The target is a glyoxalase from Actinomycetes.

Target sequence: MHISQTAVSLNVPDVTASAEFACRHFGFVEQMAADGFVSLGHPTAGVNVTFLRTGLPSFRPVEIAGSAGQGLLLAFVVEGLDAEFERIRAAGARVVTEPETEPWGERYCQFEDPNGLVWQLVEWVQTPPQS

Starting minibinder sequence: GLRLDAEKISSEYDEDTNRVYETYLIHIYDPDDPDPDNDFYALADVVYDADDLSDYSMSVELLGSNGDGAEEYLFFLPMAMLAVLQ

Folding the sequences together gives this model.
Amino acid sequence: MHISQTAVSLNVPDVTASAEFACRHFGFVEQMAADGFVSLGHPTAGVNVTFLRTGLPSFRPVEIAGSAGQGLLLAFVVEGLDAEFERIRAAGARVVTEPETEPWGERYCQFEDPNGLVWQLVEWVQTPPQS
Amino acid sequence: GLRLDAEKISSEYDEDTNRVYETYLIHIYDPDDPDPDNDFYALADVVYDADDLSDYSMSVELLGSNGDGAEEYLFFLPMAMLAVLQ
Repeated sequence: MHISQTAVSLNVPDVTASAEFACRHFGFVEQMAADGFVSLGHPTAGVNVTFLRTGLPSFRPVEIAGSAGQGLLLAFVVEGLDAEFERIRAAGARVVTEPETEPWGERYCQFEDPNGLVWQLVEWVQTPPQS
Repeated sequence: GLRLDAEKISSEYDEDTNRVYETYLIHIYDPDDPDPDNDFYALADVVYDADDLSDYSMSVELLGSNGDGAEEYLFFLPMAMLAVLQ
């Protein structure tokens, strides 16, 4: 299988609110917008993020037309996570998890957008040896 | 970024098949560019089940000489049309 493009489509109540959050804090760029629809690109991530208004009668499969965000993490691997965290926090984003490092070397933090989506930064770091 | 507006210009119901046939005028423009000659237009012909809008099909035709760059906008049209069909 050859994949030429990657996209994620997410249903949220307020498409503008999540799109503005993604553009302001995560470096996304708006490509196209319509009433109840916004499509975003990213200069380096290689993923498009699309928002659709919840409850669209044309959405398939209809069982998930009204939901996004339960059990969903939007995770982005970056360099300089602590600097990015401070920039985003200082810009007013709601913090869910302040930066912490797991024993296997994953450093991460989490923010919540206005629709309740969780946006995660990840940086791989070297864990100091234990004595 | 670009804005997409859709105007329903016709709607017909076929009671034999329980399907609705609609045509939309699609207008794509940059709200920060006042020159209407840079705008793109298309027709979207949509057929959907009257009782289930998720059962639809669509075809799109670019109008006039909207310029050679219009092909990239066709990528977004299927997803944007989901929001139009309400």

All structures and binding effects described here were predicted by computation, and none was measured.

The first candidate carried Tyr56Arg, in the binder's fourth strand, where the tyrosine had grazed the target's Ser58. Predicted binding was weaker, and the starting design remained the parent. The arginine variant could not be placed reliably on the target, so no contacts explained the loss.

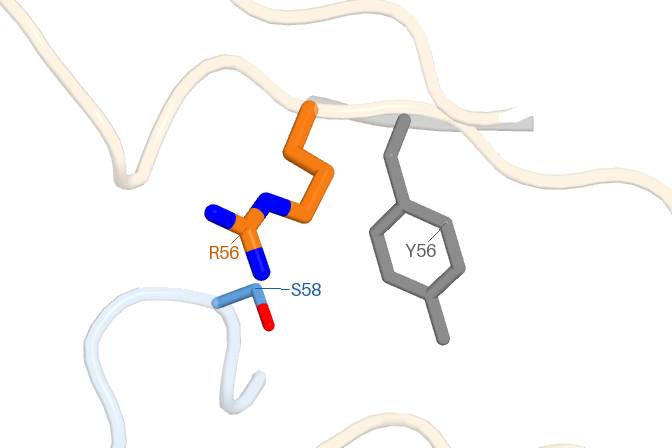
Tyr56Arg beside target Ser58, with the old side chain gray, the new one orange and target residues blue. Only one of the repeated predictions is pictured each time, with dashes for its possible hydrogen bonds; a bond that most other predictions lack is treated as absent in the text.

Phe76Asp replaced a ring in the binder's helix that had rested against target Gln31, Met32 and Ser39. Predicted affinity increased, and this candidate became the parent. The aspartate lay against Met32 and Phe37 and hydrogen-bonded to Ser39. It probably helped by giving the serine hydroxyl a partner, which a phenyl ring could not.

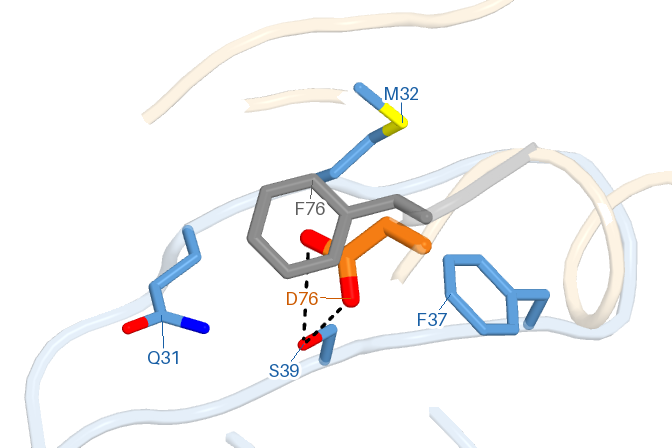
Phe76Asp with target Gln31, Met32, Phe37 and Ser39.

Leu82Tyr and Gln86Ile came next. The helical leucine had touched target Leu52 and Ser58, while the terminal glutamine had brushed Arg53 and Pro57. The pair was expected to hurt binding and was dropped. Tyr82 additionally reached Phe59 and Ile86 settled against Pro57, gains that left the outcome unexplained.

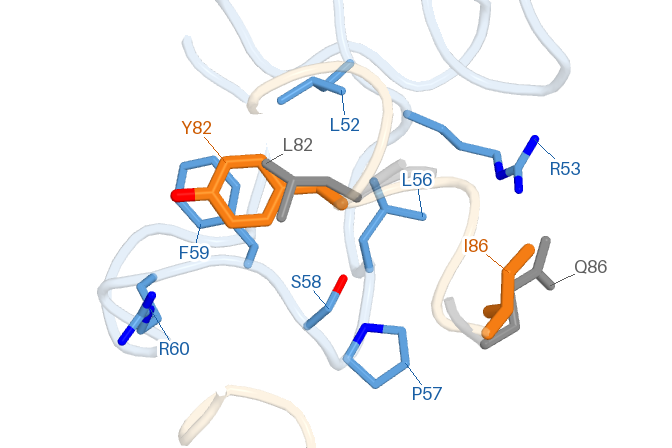
Leu82Tyr and Gln86Ile near target Leu52, Arg53 and residues Leu56 through Arg60.

Arg3Phe, at a first-strand residue touching target Ala34, was combined with Tyr56Gln near target Ser58. The modelled interface deteriorated sharply. Phe3 covered Ala33 and Ala34, and Gln56 met Ser58, but the binder's Leu4 and Ile28 both lost target Met32. Uncovering that hydrophobic side chain may have been costly, though neither substitution was tested alone.

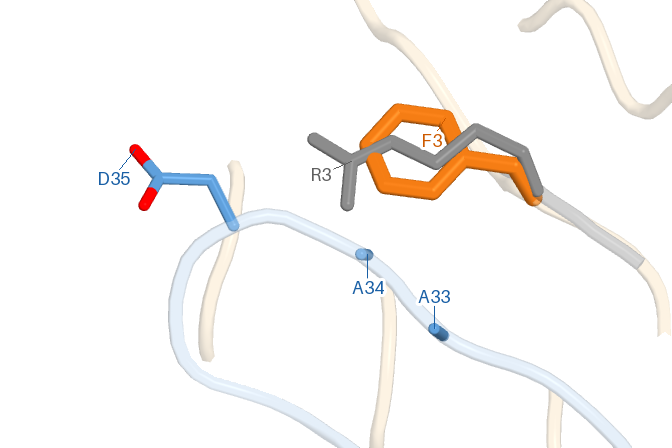
Arg3Phe with target Ala33, Ala34 and Asp35.

Ala80Met and Gln86Trp enlarged a helical residue lying against target Phe37 and the loosely engaged chain end. Predicted binding was much weaker, and the binder's placement became uncertain. Methionine may have crowded Phe37, but the tryptophan could also have been responsible.

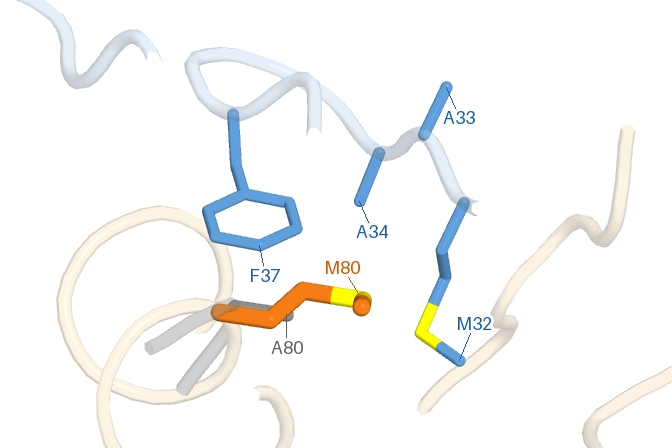
Ala80Met with target Met32, Ala33, Ala34 and Phe37.

Leu2Pro was paired with Gln86Leu at the opposite terminus. Leu2 had touched target Met32 and formed backbone hydrogen bonds with Gln31 and Ala33. Predicted affinity decreased. Leu86 reached Ser58, but Pro2 retained only the bond to Ala33. Proline lacks a backbone NH, so it plausibly disrupted the pairing between binder and target strands.

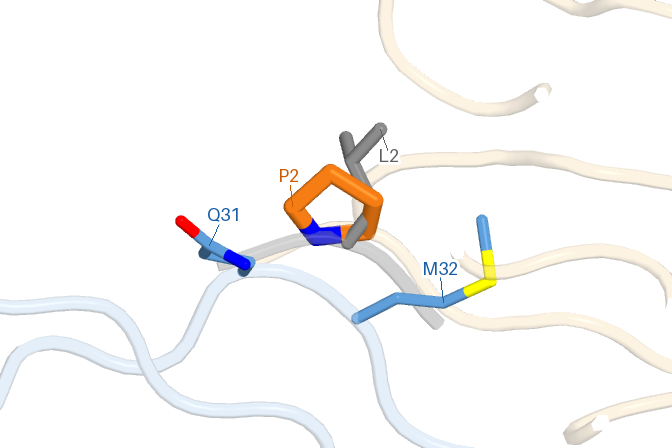
Leu2Pro with target Gln31 and Met32.

Tyr56His altered the ring that grazed target Ser58, and Leu77Ile changed a helical residue with no persistent target contact. Together they were predicted to improve binding, and both entered the parent. His56 sat against Ser58 and made a backbone hydrogen bond to Arg60, while Ile77 stayed clear of the target. The smaller ring may have fitted this loop better, although its contribution was not isolated.

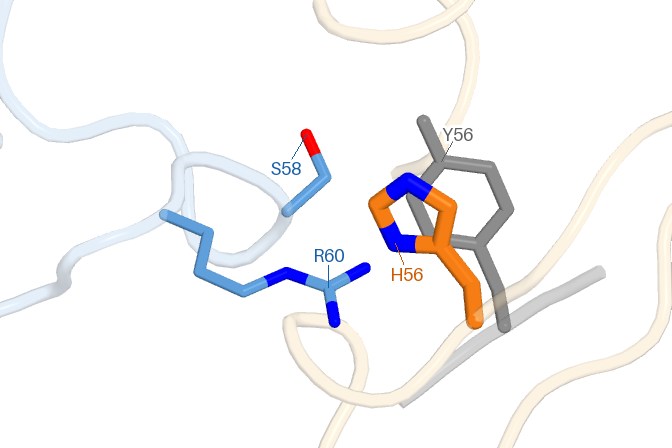
Tyr56His with target Ser58 and Arg60.

Leu2Asp introduced a charge at a binder residue now attached through its backbone to target Gln31 and Ala33. Predicted binding was essentially unchanged, and the parent was retained. Aspartate preserved the strand pairing that proline had interrupted, suggesting that the backbone mattered more here than the side chain.

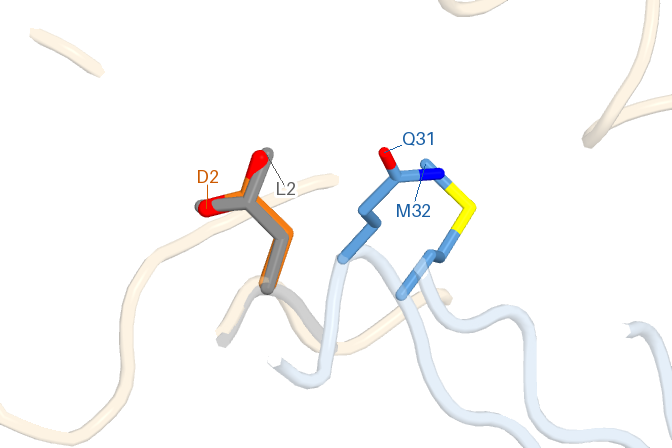
Leu2Asp with target Gln31 and Met32.

Ala80Asp changed only the alanine facing target Phe37. It was predicted to impair binding severely, and no dependable arrangement of the complex emerged. Burying a carboxylate against an aromatic ring would be unfavorable. Taken with the methionine candidate, this suggested a space suited to a small, nonpolar residue.

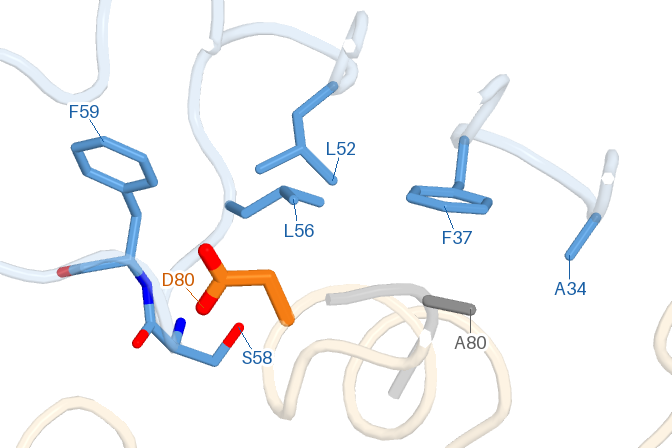
Ala80Asp, overlaid on the parent's pose, with target Ala34, Phe37, Leu52, Leu56, Ser58 and Phe59.

Tyr73Gln and Leu82Phe modified helical residues that had touched target Met32 and Ser58, respectively. The modelled interface deteriorated. Gln73 still met Met32, and Phe82 kept the backbone hydrogen bond to Ser58 while adding contacts with Leu52 and Phe59. Glutamine may have covered the methionine less well, or a ring at position 82 may have fitted poorly, as the earlier tyrosine also hinted.

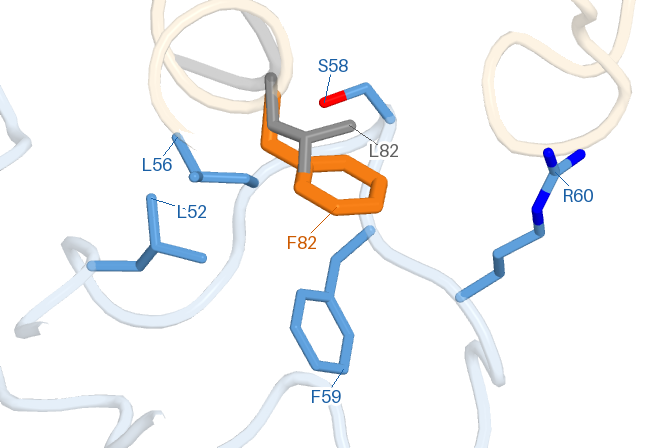
Leu82Phe with target Leu52, Leu56, Ser58, Phe59 and Arg60.

His56Gln was tried with Ala83Ile. The histidine had engaged target Ser58 and Arg60, and the helical alanine had rested on Gly36. Predicted affinity decreased steeply. Yet Gln56 hydrogen-bonded to both Ser58 and Arg60, and Ile83 extended to target Phe37, Leu52 and Leu56. The contacts did not account for the loss, although the branched isoleucine may have strained a close fit.

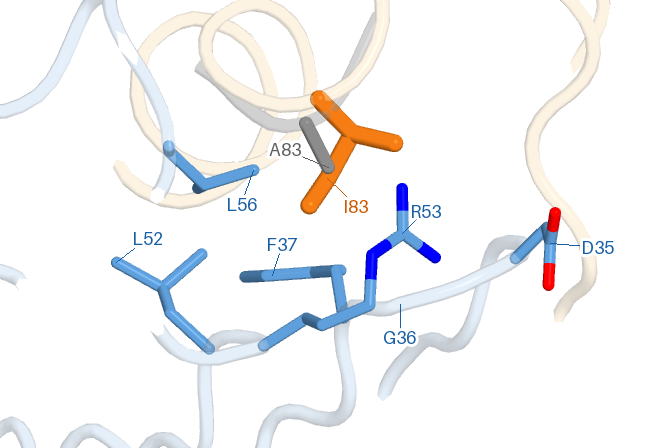
Ala83Ile with target Asp35, Gly36, Phe37, Leu52, Arg53 and Leu56.

Gly1His and Leu85Thr lay at the binder's ends, where the glycine had skimmed target Glu30 and Gln31, and the leucine Pro57 and Ser58. These substitutions were expected to hurt binding. His1 leaned against Glu30, whereas Thr85 had no lasting contact. Losing the leucine's light hydrophobic cover may have outweighed the gain.

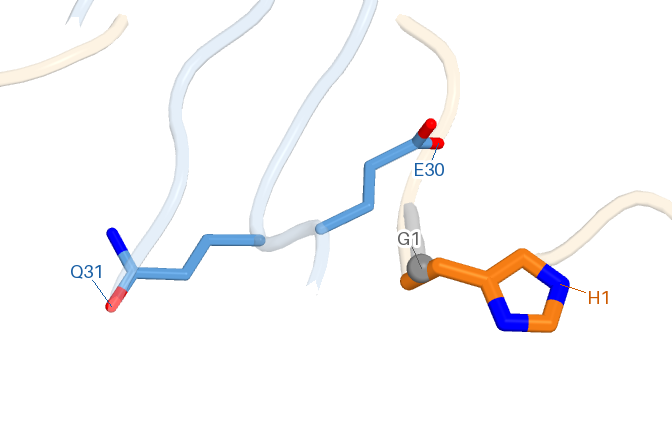
Gly1His with target Glu30 and Gln31.

His56Leu, on its own, replaced the histidine adjoining target Ser58 and Arg60. Predicted binding was weaker. Leucine only brushed Ser58, and the backbone hydrogen bond to Arg60 disappeared. Histidine therefore seemed the better match for this loop, perhaps because its compact, polar ring suited the serine and arginine around it.

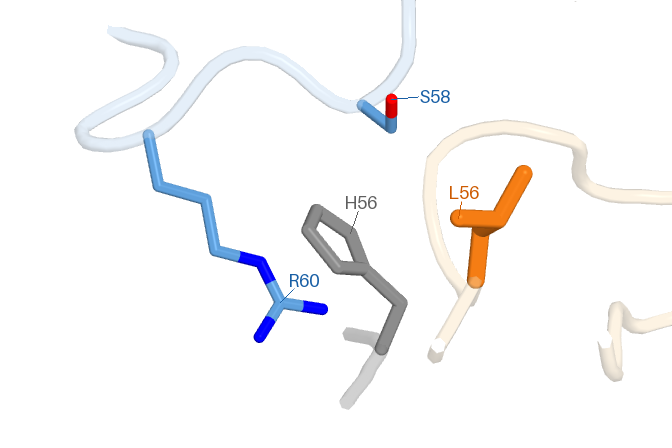
His56Leu with target Ser58 and Arg60.

Ile28Leu reshaped a second-strand residue touching target Met32, and Pro78His changed a helical residue with no regular target contact. The modelled interface improved, making this candidate the parent. Leu28 stayed against Met32, His78 remained out of contact, and the binder's Ile77 now reached Met32 too. Removing proline may have relaxed the helix, or leucine may have made room around the methionine; the two effects could not be separated.

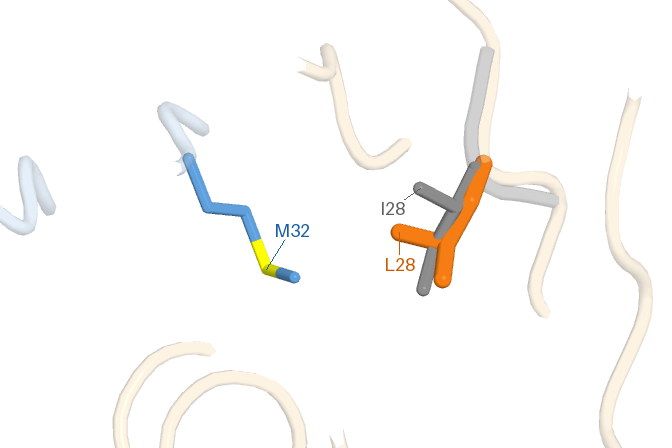
Ile28Leu with target Met32.

Leu28Glu and Tyr73Ile both altered binder residues bordering target Met32. Predicted binding was far weaker, and the complex could not be modelled with confidence. A charge beside the methionine was a likely cause, though losing the tyrosine ring may also have contributed.

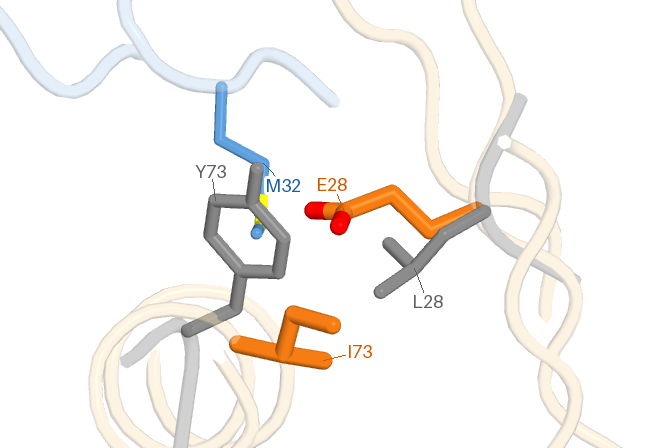
Leu28Glu and Tyr73Ile, overlaid on the parent's pose, with target Met32.

Pro34Asp changed a binder loop residue with no sustained target contact, while Leu53Ile changed one touching target Pro57 and Ser58. Predicted affinity was about the same, so neither was kept. Asp34 stayed off the interface and Ile53 held Pro57, while the binder's Ser54 took up contact with Ser58, possibly compensating for the isoleucine's loss of it.

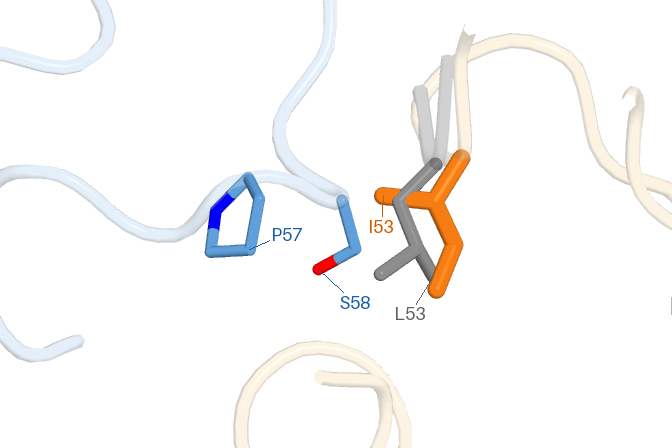
Leu53Ile with target Pro57 and Ser58.

The best design carried Ile28Leu, Tyr56His, Phe76Asp, Leu77Ile and Pro78His. Its predicted binding was much stronger than that of the starting design, and its interface was modelled with confidence.

Final sequence: GLRLDAEKISSEYDEDTNRVYETYLIHLYDPDDPDPDNDFYALADVVYDADDLSDHSMSVELLGSNGDGAEEYLFDIHMAMLAVLQ

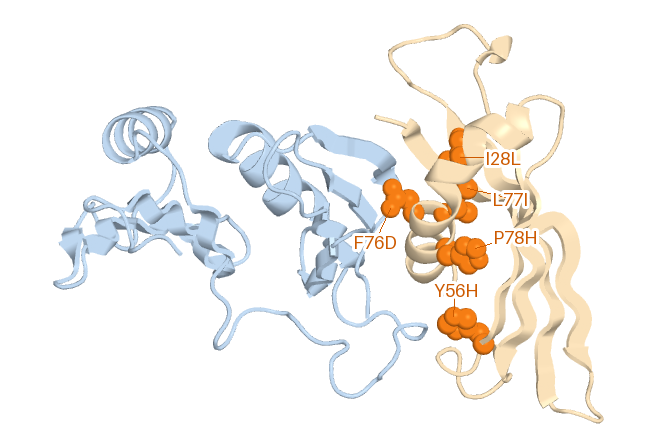
The final complex, with the target pale blue, the binder pale orange and the substituted side chains shown as orange spheres.

Overall, the predictions favored a binder that paired its first strand with target Gln31 and Ala33 through the backbones of residues 2 and 4. Position 2 tolerated leucine or aspartate, while the candidate with proline fared worse. Target Met32 was best surrounded by largely hydrophobic side chains, supplied by binder Leu4, Leu28, Tyr73 and Ile77. Beside this cluster, the models preferred Asp76 as a hydrogen-bond partner for target Ser39. Binder Met79 and Ala80 covered Phe37, and Ala83 lay over Gly36, with small residues favored at both alanine positions.

Along the target's Pro57 to Arg60 loop, the preferred arrangement used backbone hydrogen bonds from binder Ser54 and Leu82, nonpolar contact from Leu53 and Leu85, and histidine at position 56. The predictions argued most directly against aspartate at position 80 and arginine or leucine at 56. Paired substitutions also cautioned against a charge at 28, a larger side chain at 80 or 83, and an aromatic ring at 82, even where the added bulk reached more of the target.